# What Makes a Minibinder Better Against a Tail Assembly Chaperone

The target is the tail assembly chaperone from Pseudonocardiaceae, possibly one domain of it.

Target sequence: MKSNLYSLADLRTDLDREFAPLELDLGSGRVVLRNLMRINDNDRTCVLQALQQLEDIDTDENETNLNDVTLLAESVEFILRTVTADGRGDALITALGGDMLLGMKIIEKWSEATQAPEAPVSPA

Starting binder, the first reference: SMKEFHREVLKTLIEAYLKFLKAARNDATRRIKTLKEMIEKGEGGDPEEKKEALKESEEFKKKVEELIKYYEEQLKKLQ

Co-folded model of the target and the binder:
Amino acid sequence: MKSNLYSLADLRTDLDREFAPLELDLGSGRVVLRNLMRINDNDRTCVLQALQQLEDIDTDENETNLNDVTLLAESVEFILRTVTADGRGDALITALGGDMLLGMKIIEKWSEATQAPEAPVSPA
Amino acid sequence: SMKEFHREVLKTLIEAYLKFLKAARNDATRRIKTLKEMIEKGEGGDPEEKKEALKESEEFKKKVEELIKYYEEQLKKLQ
């Protein structure tokens, strides 16, 4: 009955359960933000490099620097574009319309979804 | 691990944004103080323009304070 035979489809289903993506309804269609374990090594490295650039920002709390918020906004969009499946990253970025707070919220939900193996993804 | 990696992404973004938000709060605080002093002393031109700028700065600071509190709470959850 049960041996060491596995189907590739069943193994993919197991990985999708263990390393869950986030599905997001844009209204115009759905996009899938992949778990970082399910993207290639180059894309993961690019995400790490974007984070390093943010960590290198020299911030003075006594003076607002708009270049820092621009870099943050660009990093949020880059990360979201990079992890979005099936080449749909541009659709997601267009739907954001430059709203950095919305982008930050999506990353919050994405991080929560990848940490809770069976947590449901609720429509907003 | 990859749970740490997702956490690192979010943590880094929140920390960068908090630095900007705190700078914006401090800048708004200084602007509010300056506008109040100018209004009291009758300095710097049209007082009605300064009262409107004061109102706008106070509203901005309140929104920034709310964002700071929200993201500090989120950062605690990541610790």

Everything that follows is computed, the structures and the verdicts alike: a structure prediction model's score for the interface, not a laboratory assay, decides how each trial is called.

## 1. Met38Asn

Residue 38 lies far along the binder's first helix. Is the Met38Asn variant going to bind the target worse?

No, about equally, by prediction, so the reference stays as it is. Met38 has no steady contact with the target, and neither does Asn38. The one change is elsewhere: the binder's Asp27 gains a hydrogen bond to the target's Thr64. With nothing at position 38 to lose, a neutral result is probably what we should expect.

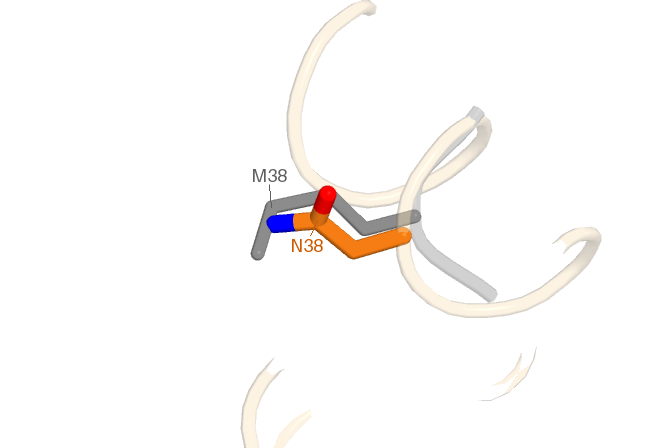
Met38Asn, with the old side chain in gray and the new one in orange; target residues would be blue, but none is close enough to be drawn. In every panel, a dashed line is a polar contact in that particular model; the description keeps to bonds found in a majority of the models.

## 2. Tyr17Ile/Lys19Asn/Phe20Thr

Three neighbors on helix 1 change together. How does this alter binding to the target?

It erodes predicted binding badly, and the reference stands. There, Tyr17 lies against the target's Leu72, Met100, Leu101 and Met104, Lys19 against Thr59, and Phe20 against Thr64 and Val69. The model finds no trustworthy placement for the variant, so its new contacts can't be read. Losing two aromatic rings from a largely greasy surface likely hurts, but the trio doesn't tell us which mutation matters most.

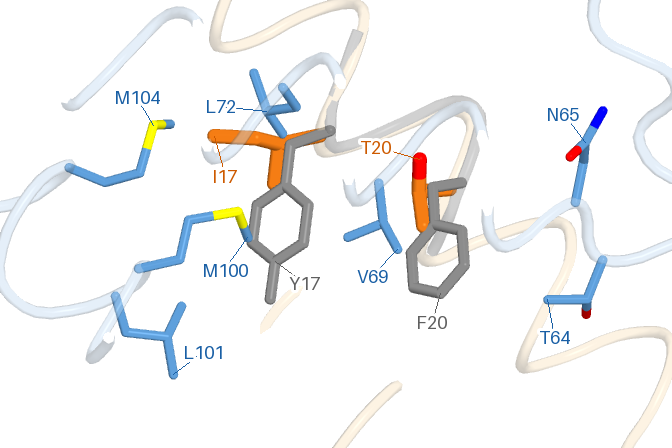
Phe20Thr and Tyr17Ile, laid onto the earlier design's pose, near the target's Thr64, Val69, Leu72, Met100, Leu101 and Met104.

## 3. His6Ala/Leu10Ile/Asp27Tyr

Now three mutations spread along helix 1. Will they let the binder engage the target more strongly?

No, far less strongly, the model predicts, and the reference is kept. His6 touches the target's Asn35, Leu36, Trp110 and Thr114 and hydrogen-bonds to the backbone of Leu36. Leu10 sits on Ile107, Glu108 and Ser111, while Asp27 only grazes Thr64. The variant has no reliable pose. Alanine's side chain cannot make the hydrogen bond His6 made, which may be part of the loss; the three effects remain tangled.

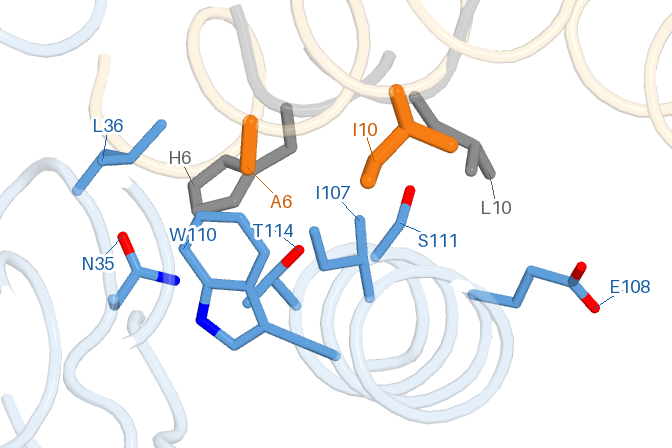
His6Ala and Leu10Ile, laid onto the earlier design's pose, near the target's Asn35, Leu36, Ile107, Glu108, Trp110, Ser111 and Thr114.

## 4. Thr12Gln

Suppose someone swaps in Thr12Gln, one polar side chain for a longer one, in the middle of helix 1. Would that be an upgrade for binding?

No, a downgrade, by prediction, and Thr12 stays. Thr12 touches the target's Leu51 and Glu55 and hydrogen-bonds to Glu55. Gln12 keeps Leu51 but loses Glu55 altogether. Leu13, Ala23 and Asp27 of the binder each pick up a contact, while Val9 drops Ile79. The gains evidently don't compensate; the lost hydrogen bond is the likeliest reason.

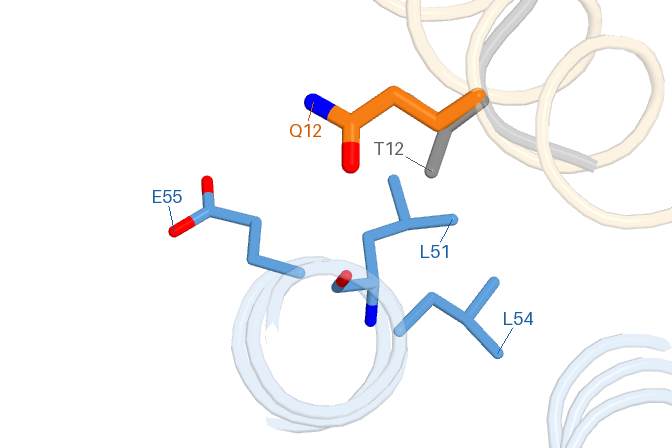
Thr12Gln beside the target's Leu51, Leu54 and Glu55.

## 5. Glu4Asn/Phe5Ala/Phe20Tyr

Two mutations fall near the binder's start and one further along helix 1. Would this set be a step backward?

No, a step forward in the predictions, and all three are carried into the new reference. Asn4, like Glu4, has no steady contact. Phe5 covers the target's Leu36, Arg44 and Leu48, whereas Ala5 only brushes Leu36. Tyr20 keeps Phe20's contacts with Thr64 and Val69, and the binder's Met2 gains Asn35. So the design improves while shedding contact at position 5! The contacts don't explain why, and no single mutation can claim the credit.

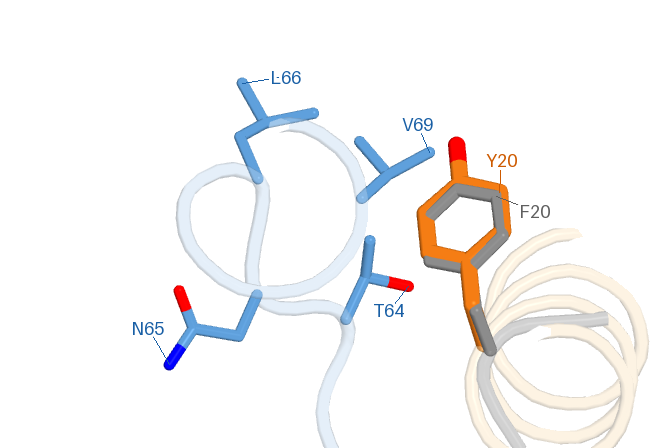
Phe20Tyr beside the target's Thr64, Asn65, Leu66 and Val69.

## 6. Lys19Arg

One positive charge replaces another on helix 1. Is the Lys19Arg variant going to bind the target worse?

Yes, much worse, as modelled, so Lys19 remains. Lys19 rests on the target's Thr59; Arg19 finds no steady partner. At the far end of the interface, the binder's Met2 also lets go of the target's Phe19, Asn35 and Leu36. The charge is the same, so perhaps the larger side chain is harder to place, but these contacts hardly account for so large a drop.

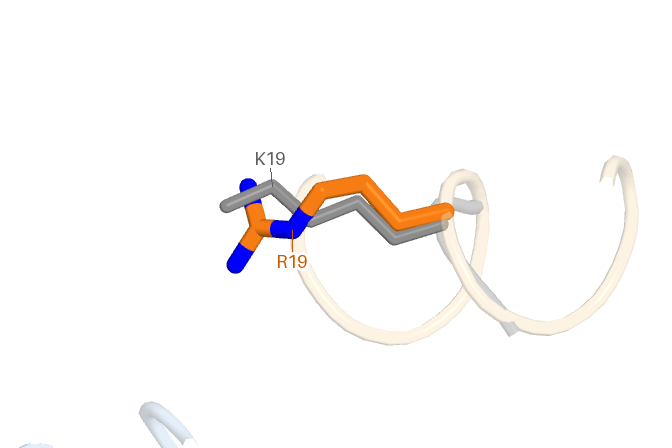
Lys19Arg, with the old binder laid onto the new pose; no target residue is close enough to be drawn.

## 7. Ala5Tyr

Position 5 now carries alanine. How does putting an aromatic ring back there, as tyrosine, change binding?

It leaves predicted binding about as it is, and the reference keeps Ala5. Tyr5 covers the target's Leu36, Met37, Arg44 and Leu48, far more than Ala5 reaches. Yet Met2 loses Asn35, Leu36 and Met37, and the binder's Glu8 comes near the target's Glu55, a pairing of like charges. These losses may cancel the new packing.

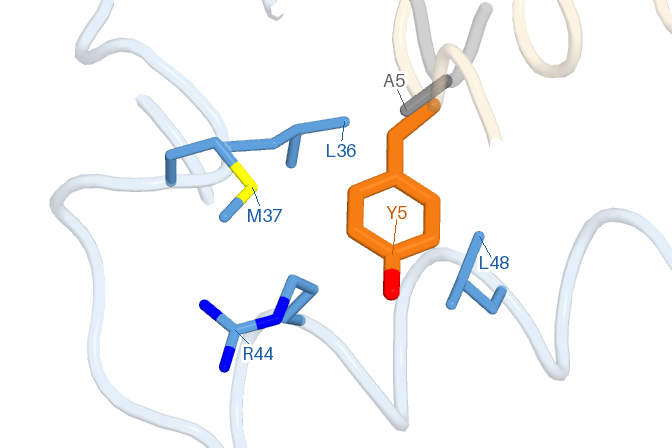
Ala5Tyr beside the target's Leu36, Met37, Arg44 and Leu48.

## 8. Ala23Gln

Further along helix 1, a small side chain becomes a long polar one. Will Ala23Gln let the binder engage the target more strongly?

No, less strongly, according to the model, and Ala23 stays. Ala23 sits against the target's Glu61. Gln23 gives that up, and what it gains, a hydrogen bond to Thr64, comes from its backbone, not from the new side chain. Met2 also loses Asn35. The extra size probably suits this spot poorly.

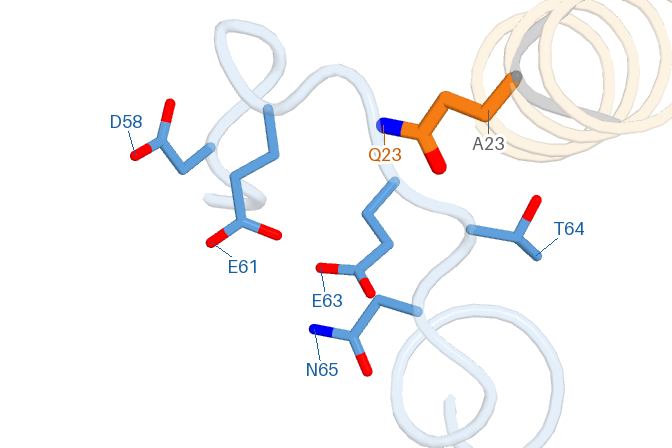
Ala23Gln beside the target's Asp58, Glu61, Glu63, Thr64 and Asn65.

## 9. Lys3Arg/Glu8Thr/Val9Lys

Suppose someone swaps in these three near the binder's start. Would that be an upgrade?

No, a steep downgrade in the predictions, and none is kept. In the reference, Lys3 touches the target's Gln115, Glu8 has no steady contact, and Val9 nestles against Leu51 and Trp110. No dependable pose emerges for the variant. A charged lysine where valine meets greasy residues is a plausible culprit, though the trio doesn't isolate it.

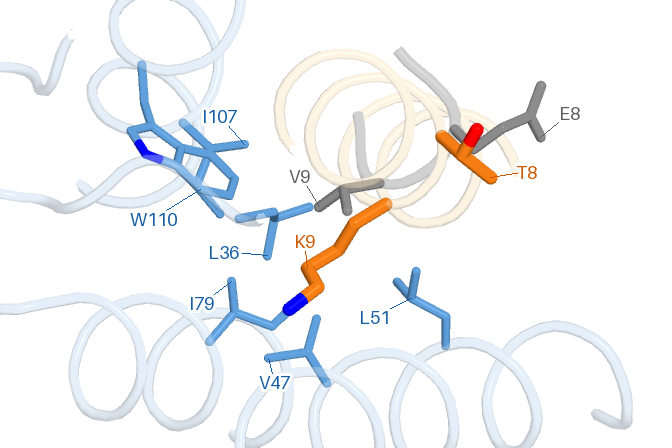
Val9Lys and Glu8Thr, laid onto the earlier design's pose, near the target's Leu36, Val47, Leu51, Ile79, Ile107 and Trp110.

## 10. Val9Ile/Leu10Asp/Tyr70Asn

Here two mutations sit on helix 1 and one on helix 2. Would they be a step backward for this binder?

Yes, predicted binding worsens greatly, and the reference holds. Val9 meets the target's Leu51 and Trp110, Leu10 meets Ile107, Glu108 and Ser111, and Tyr70 hydrogen-bonds to Lys105 and Glu108. The variant's own contacts can't be trusted. Asp10 would put a negative charge where leucine lies near Glu108, a likely source of trouble, but the other two mutations may contribute.

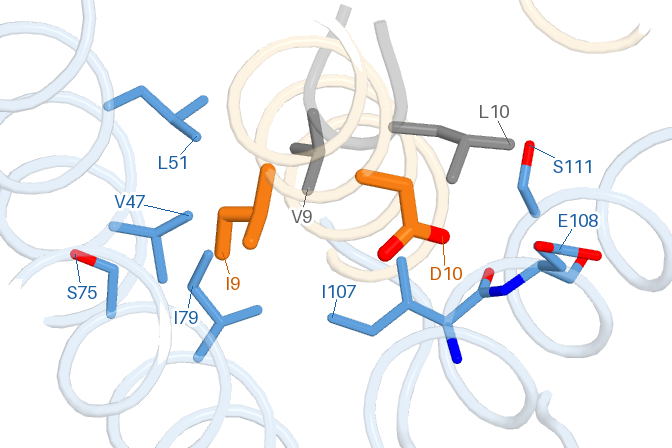
Val9Ile and Leu10Asp, laid onto the earlier design's pose, near the target's Val47, Leu51, Ser75, Ile79, Ile107, Glu108 and Ser111.

## 11. Arg7Asn/Asp27Lys/Tyr70Trp

Is this variant, again spanning both helices, going to bind the target worse?

Yes, worse, by prediction, so all three are dropped. Asn7 does well on paper: it hydrogen-bonds to the target's Ser111 and Gln115, which Arg7 merely skims. Lys27, like Asp27, scarcely reaches Thr64. Trp70, however, loses Tyr70's hydrogen bonds to Lys105 and Glu108 and only grazes Glu108. Elsewhere Tyr17 gains Met104 and Met2 loses Asn35. The loss at position 70 may outweigh the gain at position 7, but nothing here separates them.

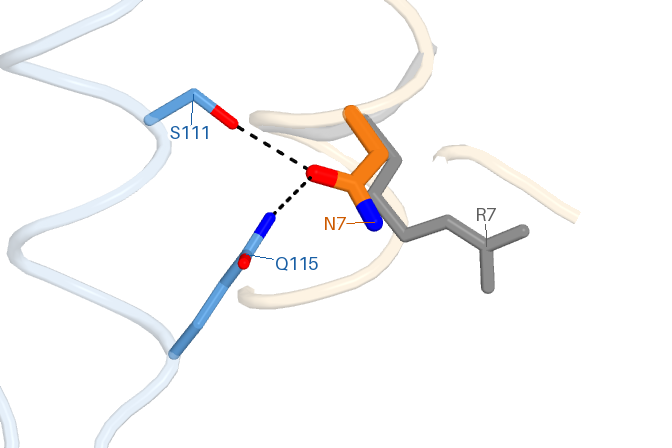
Arg7Asn beside the target's Ser111 and Gln115.

## 12. Thr12Asp

We return to position 12, this time with a negative charge. How does Thr12Asp change binding to the target?

It erodes it severely, the model predicts, and Thr12 stays again. Thr12 still touches Leu51 and Glu55 and hydrogen-bonds to Glu55. With Asp12 no convincing pose is found. Two negative charges, the binder's Asp12 and the target's Glu55, would probably repel each other.

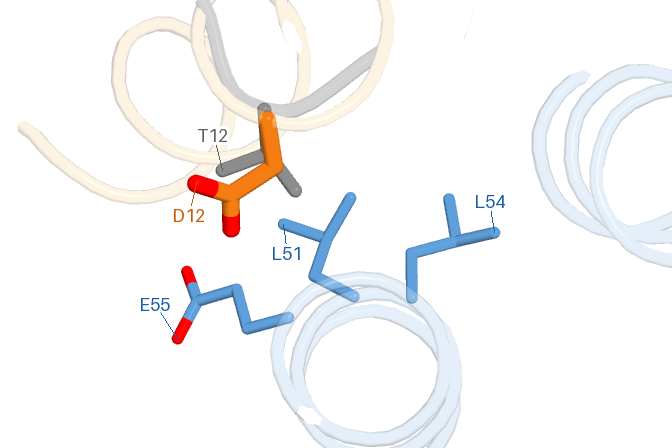
Thr12Asp, laid onto the earlier design's pose, near the target's Leu51, Leu54 and Glu55.

## 13. Leu13Met/Tyr17Trp/Arg30Ser

Will these three helix 1 mutations let the binder engage the target more strongly?

No, far less strongly, as computed, and the reference is unchanged. Met13 gains the target's Leu51 and Leu54 but gives up Leu72, Ile79 and Ile107. Trp17 keeps Tyr17's contacts and adds Met104. Ser30 loses Arg30's hydrogen bond to the backbone of Asn62, likely because it is too short. Near the binder's start, Met2 and Lys3 lose contacts, while the backbone of His6 gains a hydrogen bond to Ser111. The blame can't be divided among the three.

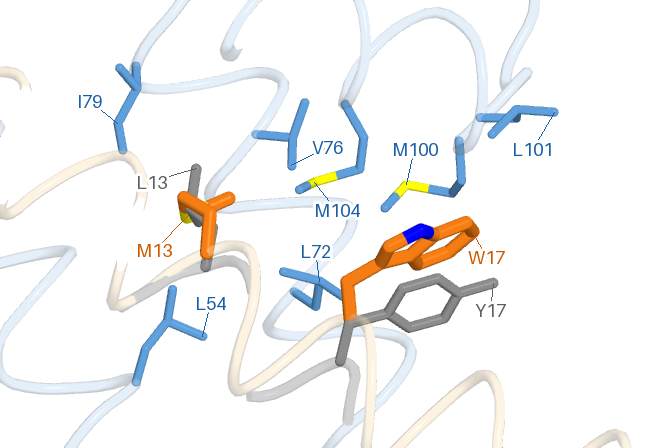
Leu13Met and Tyr17Trp beside the target's Leu54, Leu72, Val76, Ile79, Met100, Leu101 and Met104.

## 14. His6Asn

Suppose someone swaps in His6Asn, a smaller polar side chain near the start of helix 1. Would that be an upgrade?

Yes, an upgrade in the predictions, and Asn6 joins the reference. His6 touches Asn35, Leu36, Trp110, Ser111 and Thr114 and hydrogen-bonds to the backbone of Leu36. Asn6 touches fewer residues, Asn35, Trp110 and Ser111, but hydrogen-bonds to the backbone of both Leu36 and Trp110. Ala5 now settles on Leu36 and Met37, and Tyr70 on Glu108, though Met2 and Lys3 lose contacts. The second hydrogen bond is a reasonable explanation.

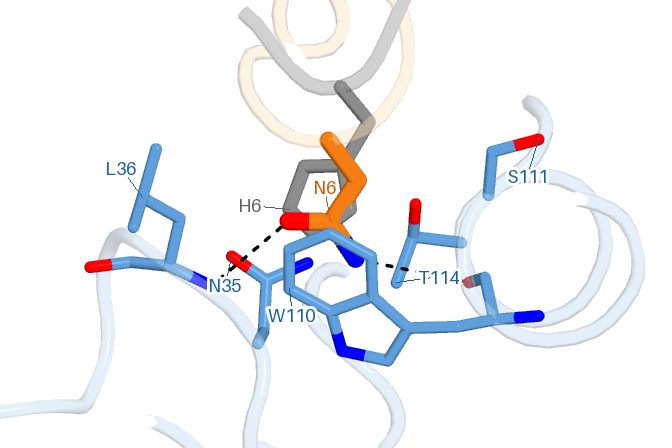
His6Asn beside the target's Asn35, Leu36, Trp110, Ser111 and Thr114.

## 15. Tyr20Trp/Ala23Tyr/Asn26His

Three larger side chains go onto the later part of helix 1. Would this be a step backward?

Yes, predicted binding falls sharply, and the reference stays. There, Tyr20 lies on the target's Thr64 and Val69, Ala23 on Glu61 and Thr64, and Asn26 hydrogen-bonds to the backbone of Glu61. The variant yields no pose worth reading. Added bulk, especially at Ala23, may crowd the contact, but the mutations aren't tested apart.

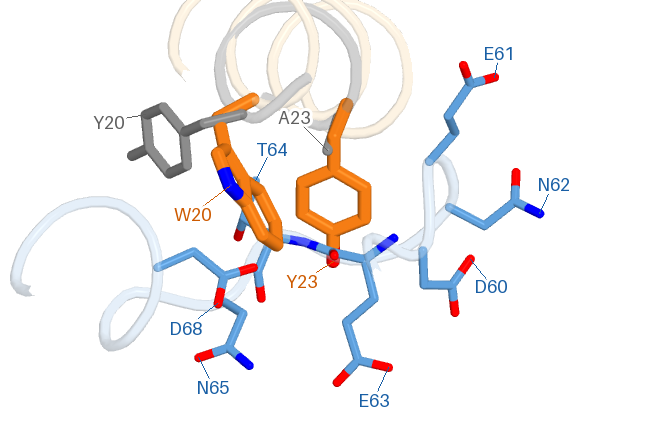
Tyr20Trp and Ala23Tyr, laid onto the earlier design's pose, near the target's Asp60, Glu61, Asn62, Glu63, Thr64, Asn65 and Asp68.

## 16. Tyr20Arg

Position 20 comes up once more, alone. Is the Tyr20Arg variant going to bind the target worse?

Yes, worse, the model says, and Tyr20 is retained. Arg20 gains a hydrogen bond to the backbone of Asp68 and touches Leu72, but gives up Thr64 and Val69. The binder's Leu13 loses Leu72 as well. A charged side chain probably replaces the tyrosine ring poorly beside Val69.

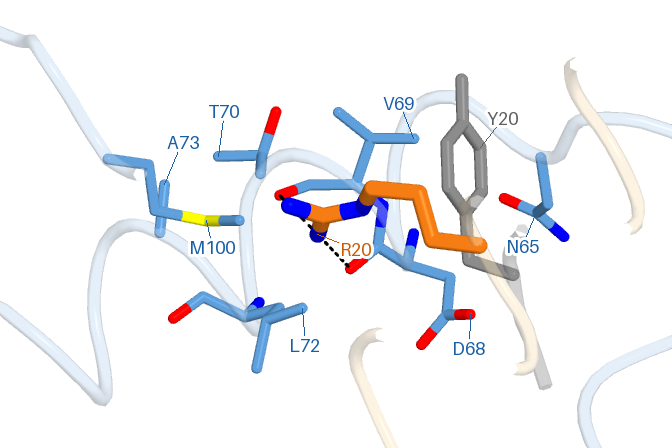
Tyr20Arg beside the target's Asn65, Asp68, Val69, Thr70, Leu72, Ala73 and Met100.

## The best design

The best design is the reference left standing: the starting binder plus Glu4Asn/Phe5Ala/Phe20Tyr and then His6Asn. It is predicted to bind far better than the start.

Final binder: SMKNANREVLKTLIEAYLKYLKAARNDATRRIKTLKEMIEKGEGGDPEEKKEALKESEEFKKKVEELIKYYEEQLKKLQ

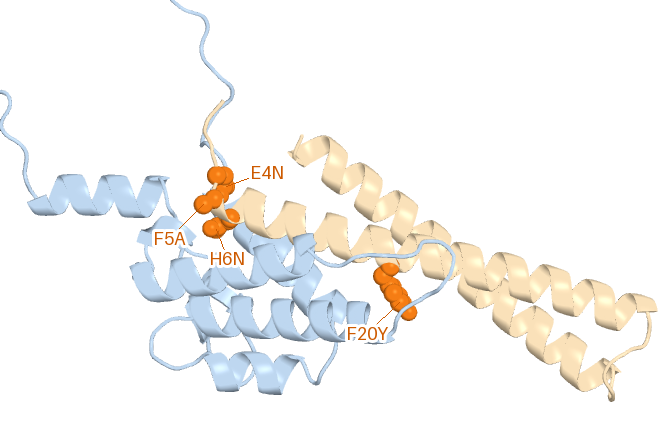
The whole final complex, target in pale blue and binder in pale orange, with the side chains that differ from the start as orange spheres.

## What this target wants from a binder

The predictions favor a first helix with a greasy face. Val9, Leu10, Leu13 and Tyr17 meet target residues such as Leu51, Leu72, Ile79, Leu101, Ile107 and Trp110. Every variant that changes them fares far worse, though always in company, so keeping them is sensible rather than proven.

The clearest lessons come from single mutations. Position 12 favors threonine, which hydrogen-bonds to the target's Glu55; glutamine is worse and aspartate far worse. Position 6 favors asparagine over histidine. Position 19 favors lysine over arginine, for reasons the contacts leave unclear. Position 23 favors small alanine over glutamine.

Position 20 favors an aromatic ring: tyrosine belongs to a winning set and arginine loses alone, while tryptophan fails only among other mutations. Asn26 and Arg30 hydrogen-bond to the target's backbone at Glu61 and Asn62, and Tyr70 to Lys105 and Glu108; they look worth keeping, but were never changed alone. Position 5 accepts alanine or tyrosine about equally, and position 38 seems free.

What to avoid, then? Negative charge beside Glu55, probably charge on the greasy face, and the assumption that more contact means better predicted binding.